Scientist: How can a small helical binder suit a surface where aromatic and aliphatic side chains lie among charges of both signs? That is the problem posed by the strands and loops of HCH1, an Hsp90 co-chaperone from Saccharomyces cerevisiae.

The target sequence is: MVVLNPNNWHWVDKNTLPWSKDYLNGKLTSLSTVSSDGKSKIELTQVSSITGDSNVSQRKGKPICYFDLQLSMNVKVTNLDTNKDDEDDDGILADGKLEIPEFMHDESDIPILSQGFDAFDGLVRSEFVPKVVETLLKYQDDLIKEHSKDIQV

The starting minibinder, 78 residues long, is: QSRFERRLIRLRSWAVQMMDEDEARRFLAEFEPRADAHLAEERRLGGLSSAESDAVIAEMLAHVRAFMQQLDEEDARQ

Structure prediction before any mutation:
């Protein structure tokens, strides 16, 4: 018997982890900002780890997602306020990590741990972490939108 | 509330969103006793390792998927 599935009426469950890794890597590694005092640049240089699960399911025309992800990211703080004669100074003020132990669907509280920033931890947390959170909060809707486009017959 | 418990809550919420009221009642009659047993075991052990937690979540996901398959088969029969 041929099963017709117009508008995703029957249950479908897609593994979206590969797409999610590409999406998050692309969005996160594009993040940079200049500190409010104009003296520093803060860049997310690498997403070193994305682990967990991500799925989009549909039944009776209703798309929903499931995700439970952990992320690890490298972040660099560099000196923009430089009138330097020192040719070997690459201007790196801090080179640290942001860790996200829990990133789950239907949750706006995203705990972010920072390490390795020393004196610049406050700057990173106050002026950069909010941009990371803002980016992550767009993922759920984009995930659902991208993976609910198809109409199955 | 532990991370393991939050994971179970999110899994339950995801599953129920795919169901009507009667289907959810049937599902929860199976799901809740299993979830409660795992939470009691976590408390008895003083926590679960990451590997233990992942194994339980995978087991519970398999139950959700099996239940969804059953619902889809029932829908096809009318």
């Amino acid at each position: 018997m041929v099963v017709l599935n117009p508008n995703n009426w029957h249950w479908v469950d897609k593994n979206t982890l590969p797409w999610s890794k590409d999406y998050l890597n692309g969005k996160l590694t594009s993040l940079s900002t200049v500190s409010s005092d104009g003296k520093s640049k803060i860049e997310l240089t690498q997403v070193s780890s994305i682990t967990g699960d991500s799925n989009v399911s549909q039944r009776k025309g209703k798309p929903i997602c499931y995700f439970d992800l952990q992320l690890s990211m490298n972040v660099k703080v560099t000196n923009l306020d430089t009138n330097k004669d020192d040719e070997d100074d690459d201007g790196i003020l801090a080179d640290g990590k942001l860790e996200i132990p829990e990133f789950m669907h239907d949750e706006s509280d995203i705990p972010i741990l920072s390490q390795g920033f020393d004196a610049f931890d406050g700057l990173v947390r106050s002026e950069f972490v909010p941009k990371v959170v803002e980016t992550l909060l767009k993922y759920q809707d984009d995930l659902i939108k991208e993976h609910s486009k198809d109409i199955q017959v | 509330q532990s991370r393991f418990e939050r994971r179970l809550i999110r899994l339950r919420s995801w599953a129920v969103q795919m169901m009507d009221e009667d289907e959810a009642r049937r599902f929860l009659a199976e799901f809740e006793p299993r979830a409660d047993a795992h939470l009691a075991e976590e408390r008895r052990l003083g926590g679960l390792s990451s590997a233990e937690s992942d194994a339980v979540i995978a087991e519970m996901l398999a139950h959700v998927r099996a239940f969804m398959q059953q619902l889809d088969e029932e829908d096809a029969r009318q």

Colleague: Burying a charge costs it water, so it generally needs a partner in return. All the structures and binding effects here come from calculation, not experiment.

Scientist: What happens with Arg65Ile, in the binder's third helix?

Colleague: Arg65 lies against target Trp11 and forms a salt bridge with target Asp13. With the swap, computed binding goes down sharply. Isoleucine touches target Val12 instead, and contacts along the first helix rearrange. It probably cannot replace a side chain that both covers a ring and pairs with an acid.

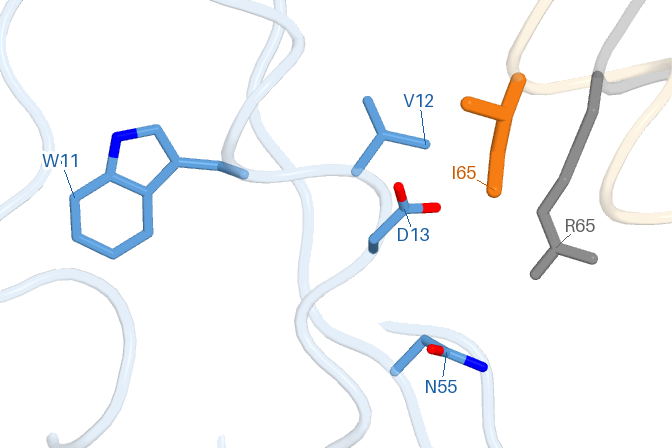
Arg65Ile near target Trp11, Val12, Asp13 and Asn55, with the old side chain gray, the new one orange and target residues blue. These views use one predicted model apiece and draw its polar contacts as dashes; the text goes by what most predictions agree on, which may be fewer bonds.

Scientist: And Arg7Lys, in the first helix?

Colleague: Arg7 pairs with target Asp68. This design is predicted to bind far worse than the start. Lysine keeps that bridge and touches target Glu102 and Met104, but binder Arg3 loses its own bridge to Asp68, and binder Arg10 leaves target His105. Arginine's broad guanidinium group may help organize this network.

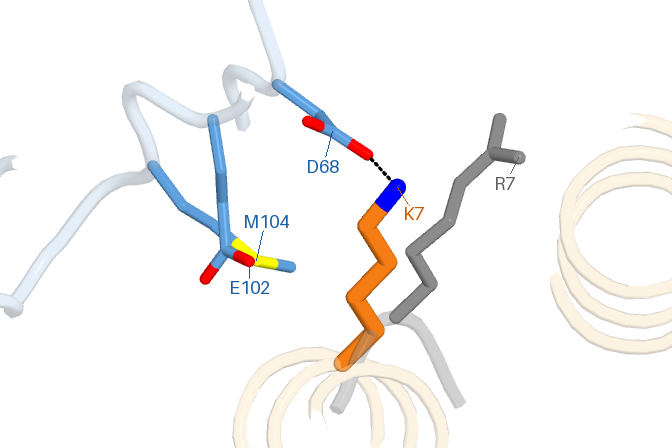
Arg7Lys with target Asp68, Glu102 and Met104.

Scientist: What about Asp72Asn, in the third helix?

Colleague: Asp72 rests against target His10 and hydrogen-bonds to it and to the backbone of target Trp11. The modelled interface improves slightly, making this the current lead. Asparagine keeps the backbone bond and touches both residues, though the hydrogen bond to His10 goes. A neutral amide may be a little easier to bury.

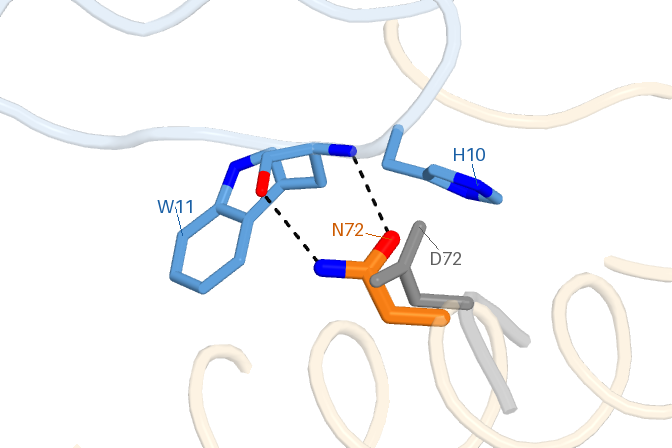
Asp72Asn with target His10 and Trp11.

Scientist: How does Gln17Arg fare in the first helix?

Colleague: In the current lead, Gln17 only grazes target Lys62, Ile64 and Asp106. Computed binding hardly moves, so glutamine stays. Arginine forms a salt bridge with Asp106, perhaps repaying no more than the cost of shedding water.

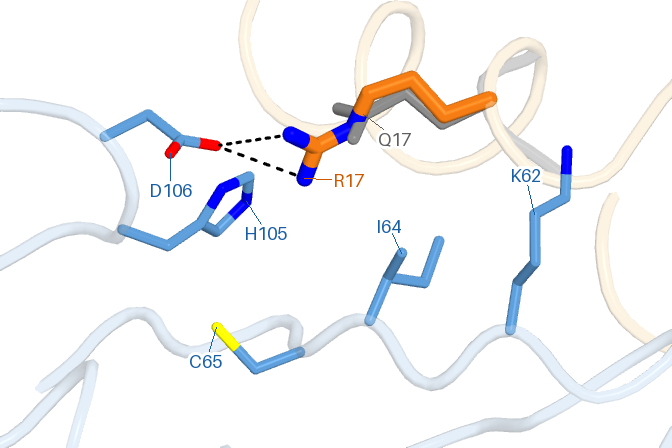
Gln17Arg with target Lys62, Ile64, Cys65, His105 and Asp106.

Scientist: And Trp14Val, a turn earlier?

Colleague: Trp14 covers target Ile64 and Tyr66. The calculation has no real preference, and tryptophan is retained. Valine touches Tyr66 and target His105, while binder Leu61 loses Tyr66 and the binder's tail gains backbone hydrogen bonds to target Asn5. These changes may offset each other.

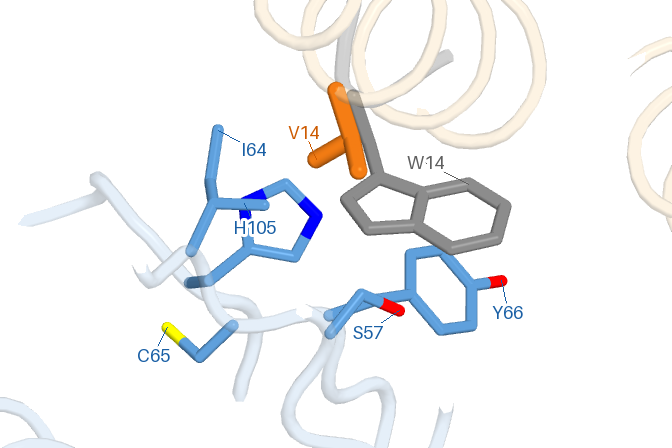
Trp14Val with target Ser57, Ile64, Cys65, Tyr66 and His105.

Scientist: What does Gln69Ile do in the third helix?

Colleague: Gln69 leans on target Trp11. Predicted binding is about the same, and the swap is set aside. Isoleucine only brushes the ring, suggesting that this contact contributes little.

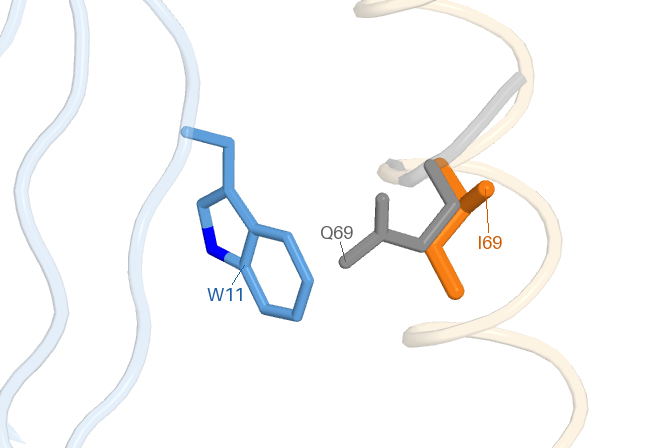
Gln69Ile beside target Trp11.

Scientist: What about Leu11Ile, in the first helix?

Colleague: Leu11 makes only glancing contact with target Tyr66. The swap is predicted to boost binding slightly and joins Asn72 in the current lead. Isoleucine sits more fully against Tyr66, although binder Trp14 loses target Ile64. Branching nearer the backbone may place its nonpolar surface better against the ring.

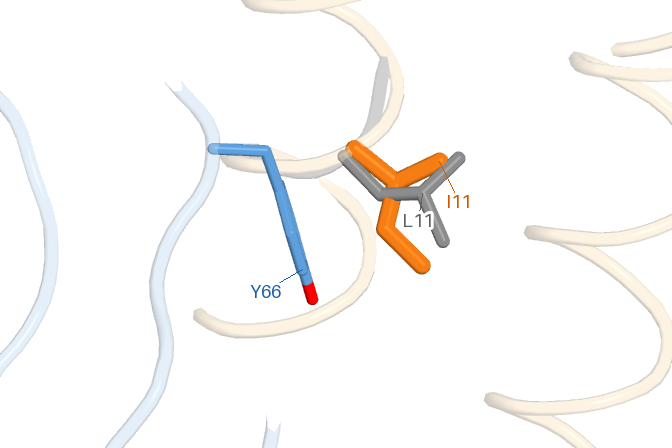
Leu11Ile beside target Tyr66.

Scientist: Back at binder position 7, what does Arg7Asp do?

Colleague: Arg7 still bridges to target Asp68. The modelled interface deteriorates, so arginine stays. Aspartate puts a negative charge near Asp68, and binder Ile11 loses target Tyr66. Repulsion probably contributes, but the lysine result suggests that side-chain shape matters here as well as charge.

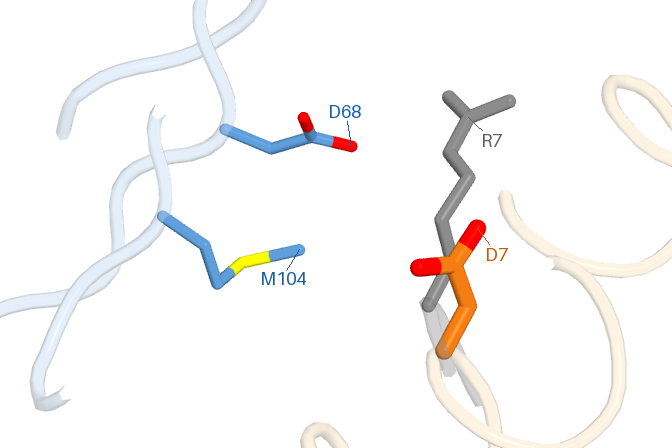
Arg7Asp with target Asp68 and Met104.

Scientist: And Asp75Tyr, near the end of the third helix?

Colleague: Asp75 forms a salt bridge with target Arg59. Computed binding stays about level, and the current lead stands. Tyrosine lies against target Trp9 instead, while binder Asp20 and Glu23 pair with target Lys60, possibly compensating for the lost bridge.

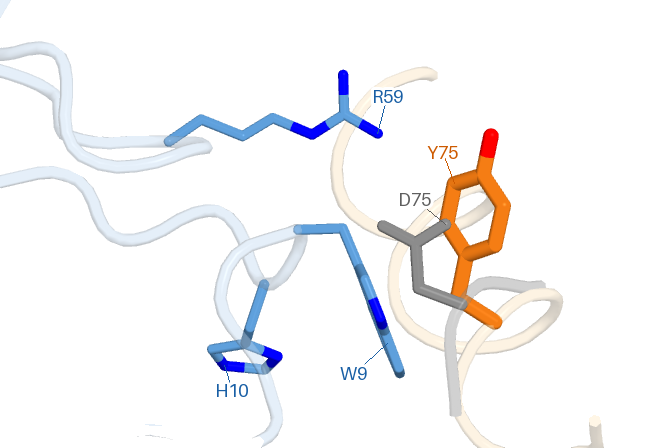
Asp75Tyr with target Trp9, His10 and Arg59.

Scientist: What comes of Gln17Ala?

Colleague: In the current lead, Gln17 touches target Ile64, and its backbone hydrogen-bonds to target Lys62. The prediction is essentially unchanged, so the swap is not kept. Alanine still reaches Ile64, which suggests that glutamine's amide adds little.

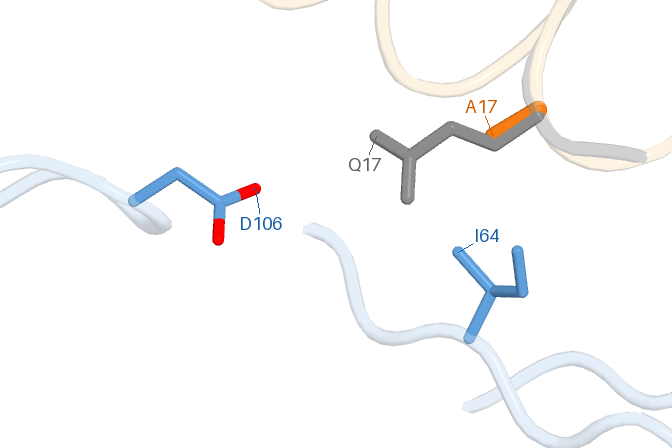
Gln17Ala with target Ile64 and Asp106.

Scientist: And Gln17Arg, now that the binder carries Ile11?

Colleague: Glutamine starts from those same contacts with target Lys62 and Ile64. The calculation rates the designs about equally, and glutamine remains. Arginine preserves both contacts and pairs with target Asp106, but also approaches the positive Lys62, so attraction and repulsion may cancel.

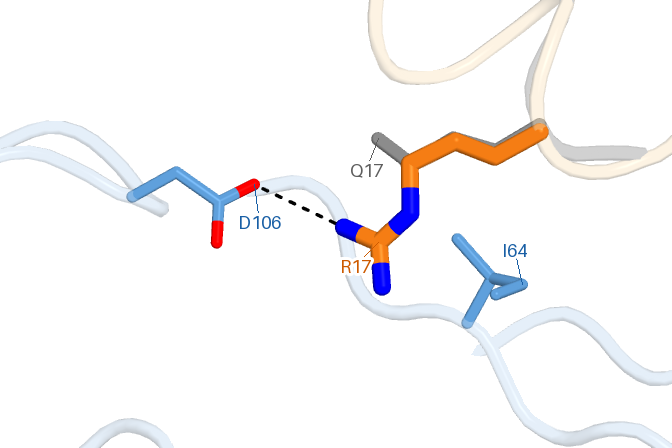
Gln17Arg with target Ile64 and Asp106.

Scientist: What about its neighbor, with Met18Asn?

Colleague: Met18 rests on target Ile64, with a hydrogen bond from its backbone to target Arg59. Computed binding is much the same, and methionine stays. Asparagine keeps both contacts, but the binder shifts, its Arg7 trading target Asp68 for Asp53. The altered placement seems to serve about as well.

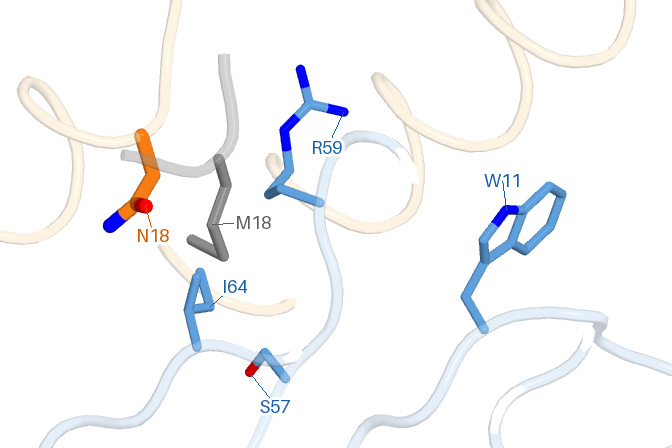
Met18Asn with target Trp11, Ser57, Arg59 and Ile64.

Scientist: How does Arg6Phe do, early in the first helix?

Colleague: Arg6 pairs with target Glu102. This swap is predicted to diminish binding and is dropped. Phenylalanine finds no lasting partner, and binder Arg3 bridges to Glu102 while giving up target Asp68 and its hydrogen bond to target Pro101. An uncharged ring is probably a poor match for this acidic loop.

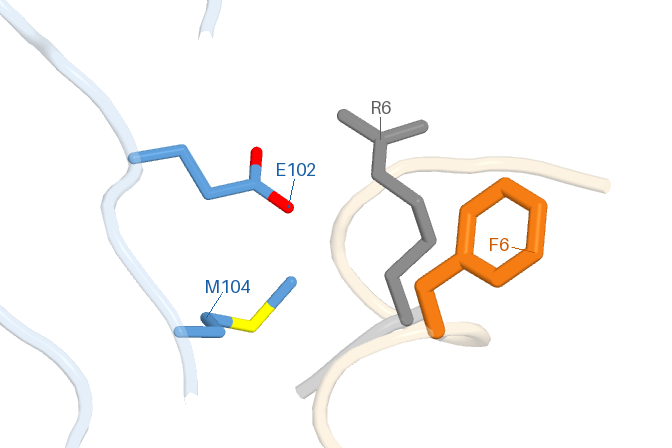
Arg6Phe with target Glu102 and Met104.

Scientist: And Ala35Met, in the second helix?

Colleague: Ala35 has no consistent contact with the target. Predicted binding holds steady, leaving the current lead in place. Methionine finds no partner either, probably because it sits too far away.

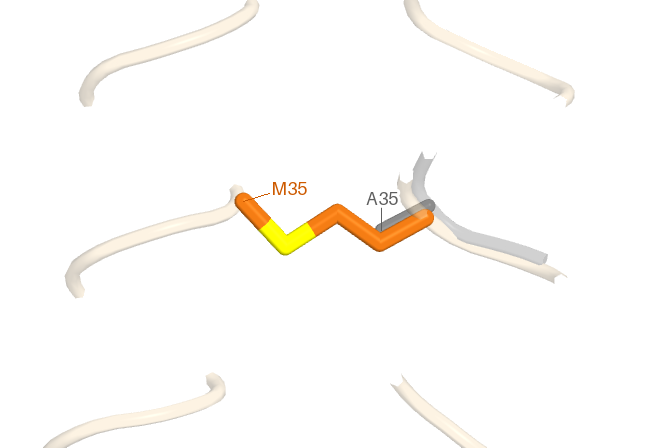
Ala35Met, with no target residue near enough to draw.

Scientist: What does the reversal Asn72Asp do?

Colleague: Asn72 touches target His10 and Trp11 and hydrogen-bonds to the latter's backbone. The calculation finds little difference, so asparagine is kept. Aspartate makes the same contacts here, suggesting that the amide's earlier edge is marginal or depends on its surroundings.

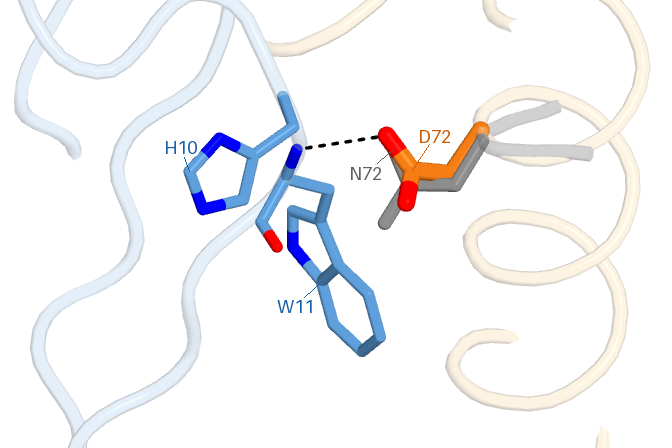
Asn72Asp with target His10 and Trp11.

Scientist: What about Arg10Gly, within the first helix?

Colleague: Arg10 lies along target Met104 and His105, hydrogen-bonds to the His105 backbone and pairs with target Glu107. Computed binding goes up, and this design becomes the current lead. Glycine makes just a hydrogen bond from its backbone to His105. The contacts don't explain the gain, and glycine usually destabilizes helices, though removing bulk might ease the fit against this loop.

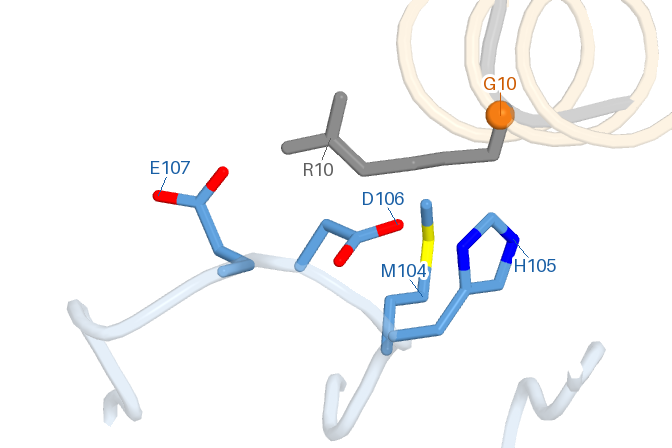
Arg10Gly with target Met104, His105, Asp106 and Glu107.

Scientist: And Arg3Ala, at the start of that helix?

Colleague: Arg3 touches target Glu102 and hydrogen-bonds to the backbone of target Pro101. The design is predicted to bind about as well, and arginine stays. Alanine merely skims Glu102, but binder Leu61 and Met68 reach target Asp53 and Arg59, respectively, which may compensate.

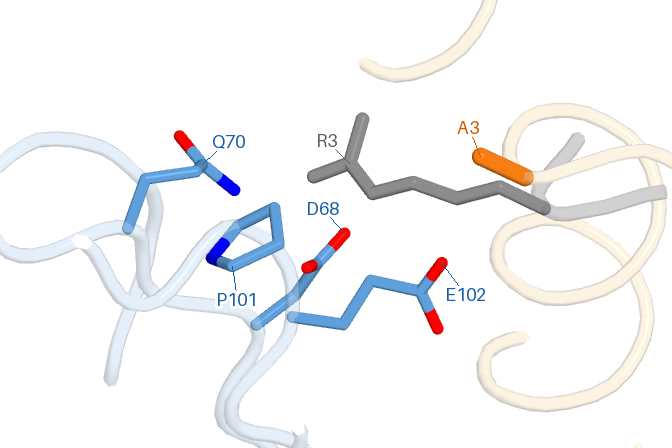
Arg3Ala with target Asp68, Gln70, Pro101 and Glu102.

Scientist: What does Ile9Leu do in the same helix?

Colleague: Ile9 has no stable partner on the target. Computed binding scarcely changes, and the swap is left out. Leucine has none either, so its different branching probably matters little to the interface.

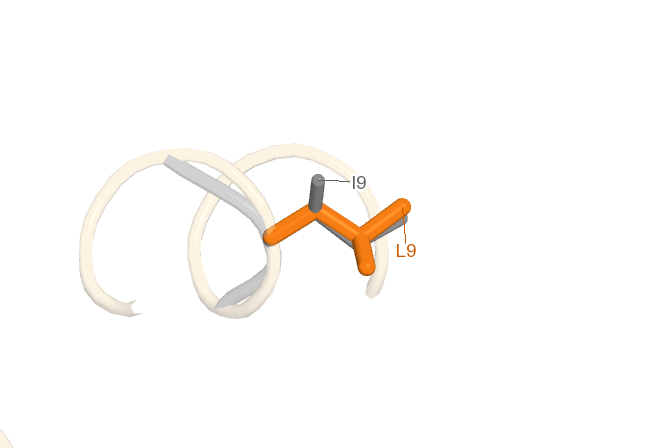
Ile9Leu, with no target residue close enough to show.

Scientist: And Ala66Ser, in the third helix?

Colleague: Ala66 makes no persistent target contact. The swap is neither favored nor disfavored by the calculation, so alanine remains. Serine's hydroxyl likewise finds nothing on the target, which probably explains the tie.

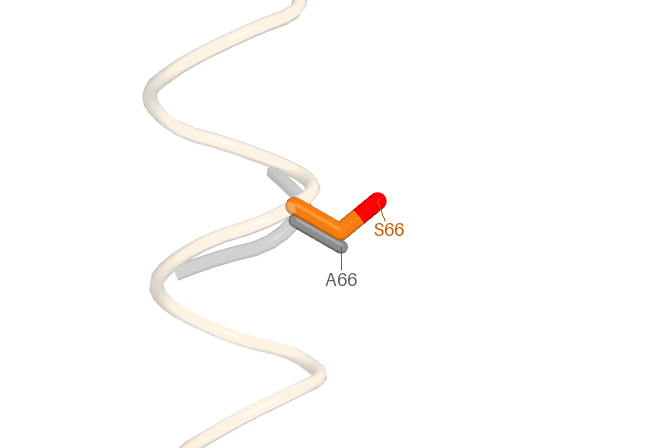
Ala66Ser, with no target residue within drawing range.

Scientist: Which design ranks highest overall?

Colleague: The one carrying Arg10Gly/Leu11Ile/Asp72Asn. It is predicted to bind far better than the start, and its interface is modelled with confidence.

Its sequence is: QSRFERRLIGIRSWAVQMMDEDEARRFLAEFEPRADAHLAEERRLGGLSSAESDAVIAEMLAHVRAFMQQLNEEDARQ

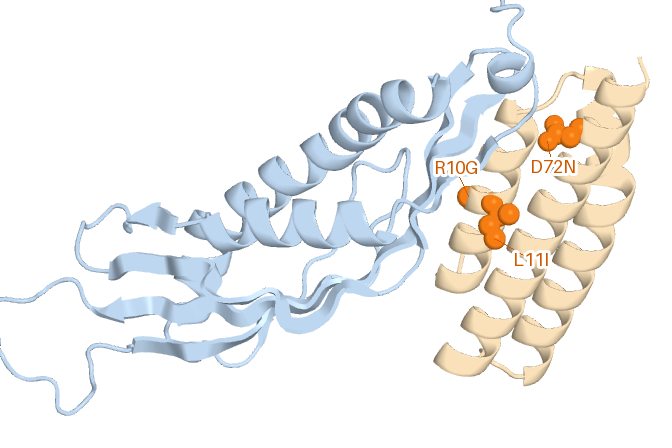
The whole final complex, with the target pale blue, the binder pale orange and the side chains that differ from the start as orange spheres.

Scientist: So what does this target want from a binder?

Colleague: The predictions favor arginines at binder positions 6, 7 and 65, facing target Glu102, Asp68 and Asp13, respectively. They also favor glycine over arginine at binder position 10 and, slightly, isoleucine over leucine at 11, against target Tyr66. At binder position 72, a short polar side chain bonds to the backbone of target Trp11, with asparagine at most slightly ahead of aspartate.

Around these, binder Trp14 and Leu61 meet target Tyr66, binder Gln17 and Met18 meet target Ile64, and binder Met68 meets target Trp11. Positions 61 and 68 are untested, while the swaps tried at binder positions 3, 14, 17, 18, 69 and 75 make little computed difference, as do those away from the interface.

The predictions argue against phenylalanine at binder position 6, isoleucine at 65, and aspartate or lysine at 7. Even a swap that keeps both the charge and the salt bridge can be strongly disfavored, so judge each one with its surrounding contacts in view.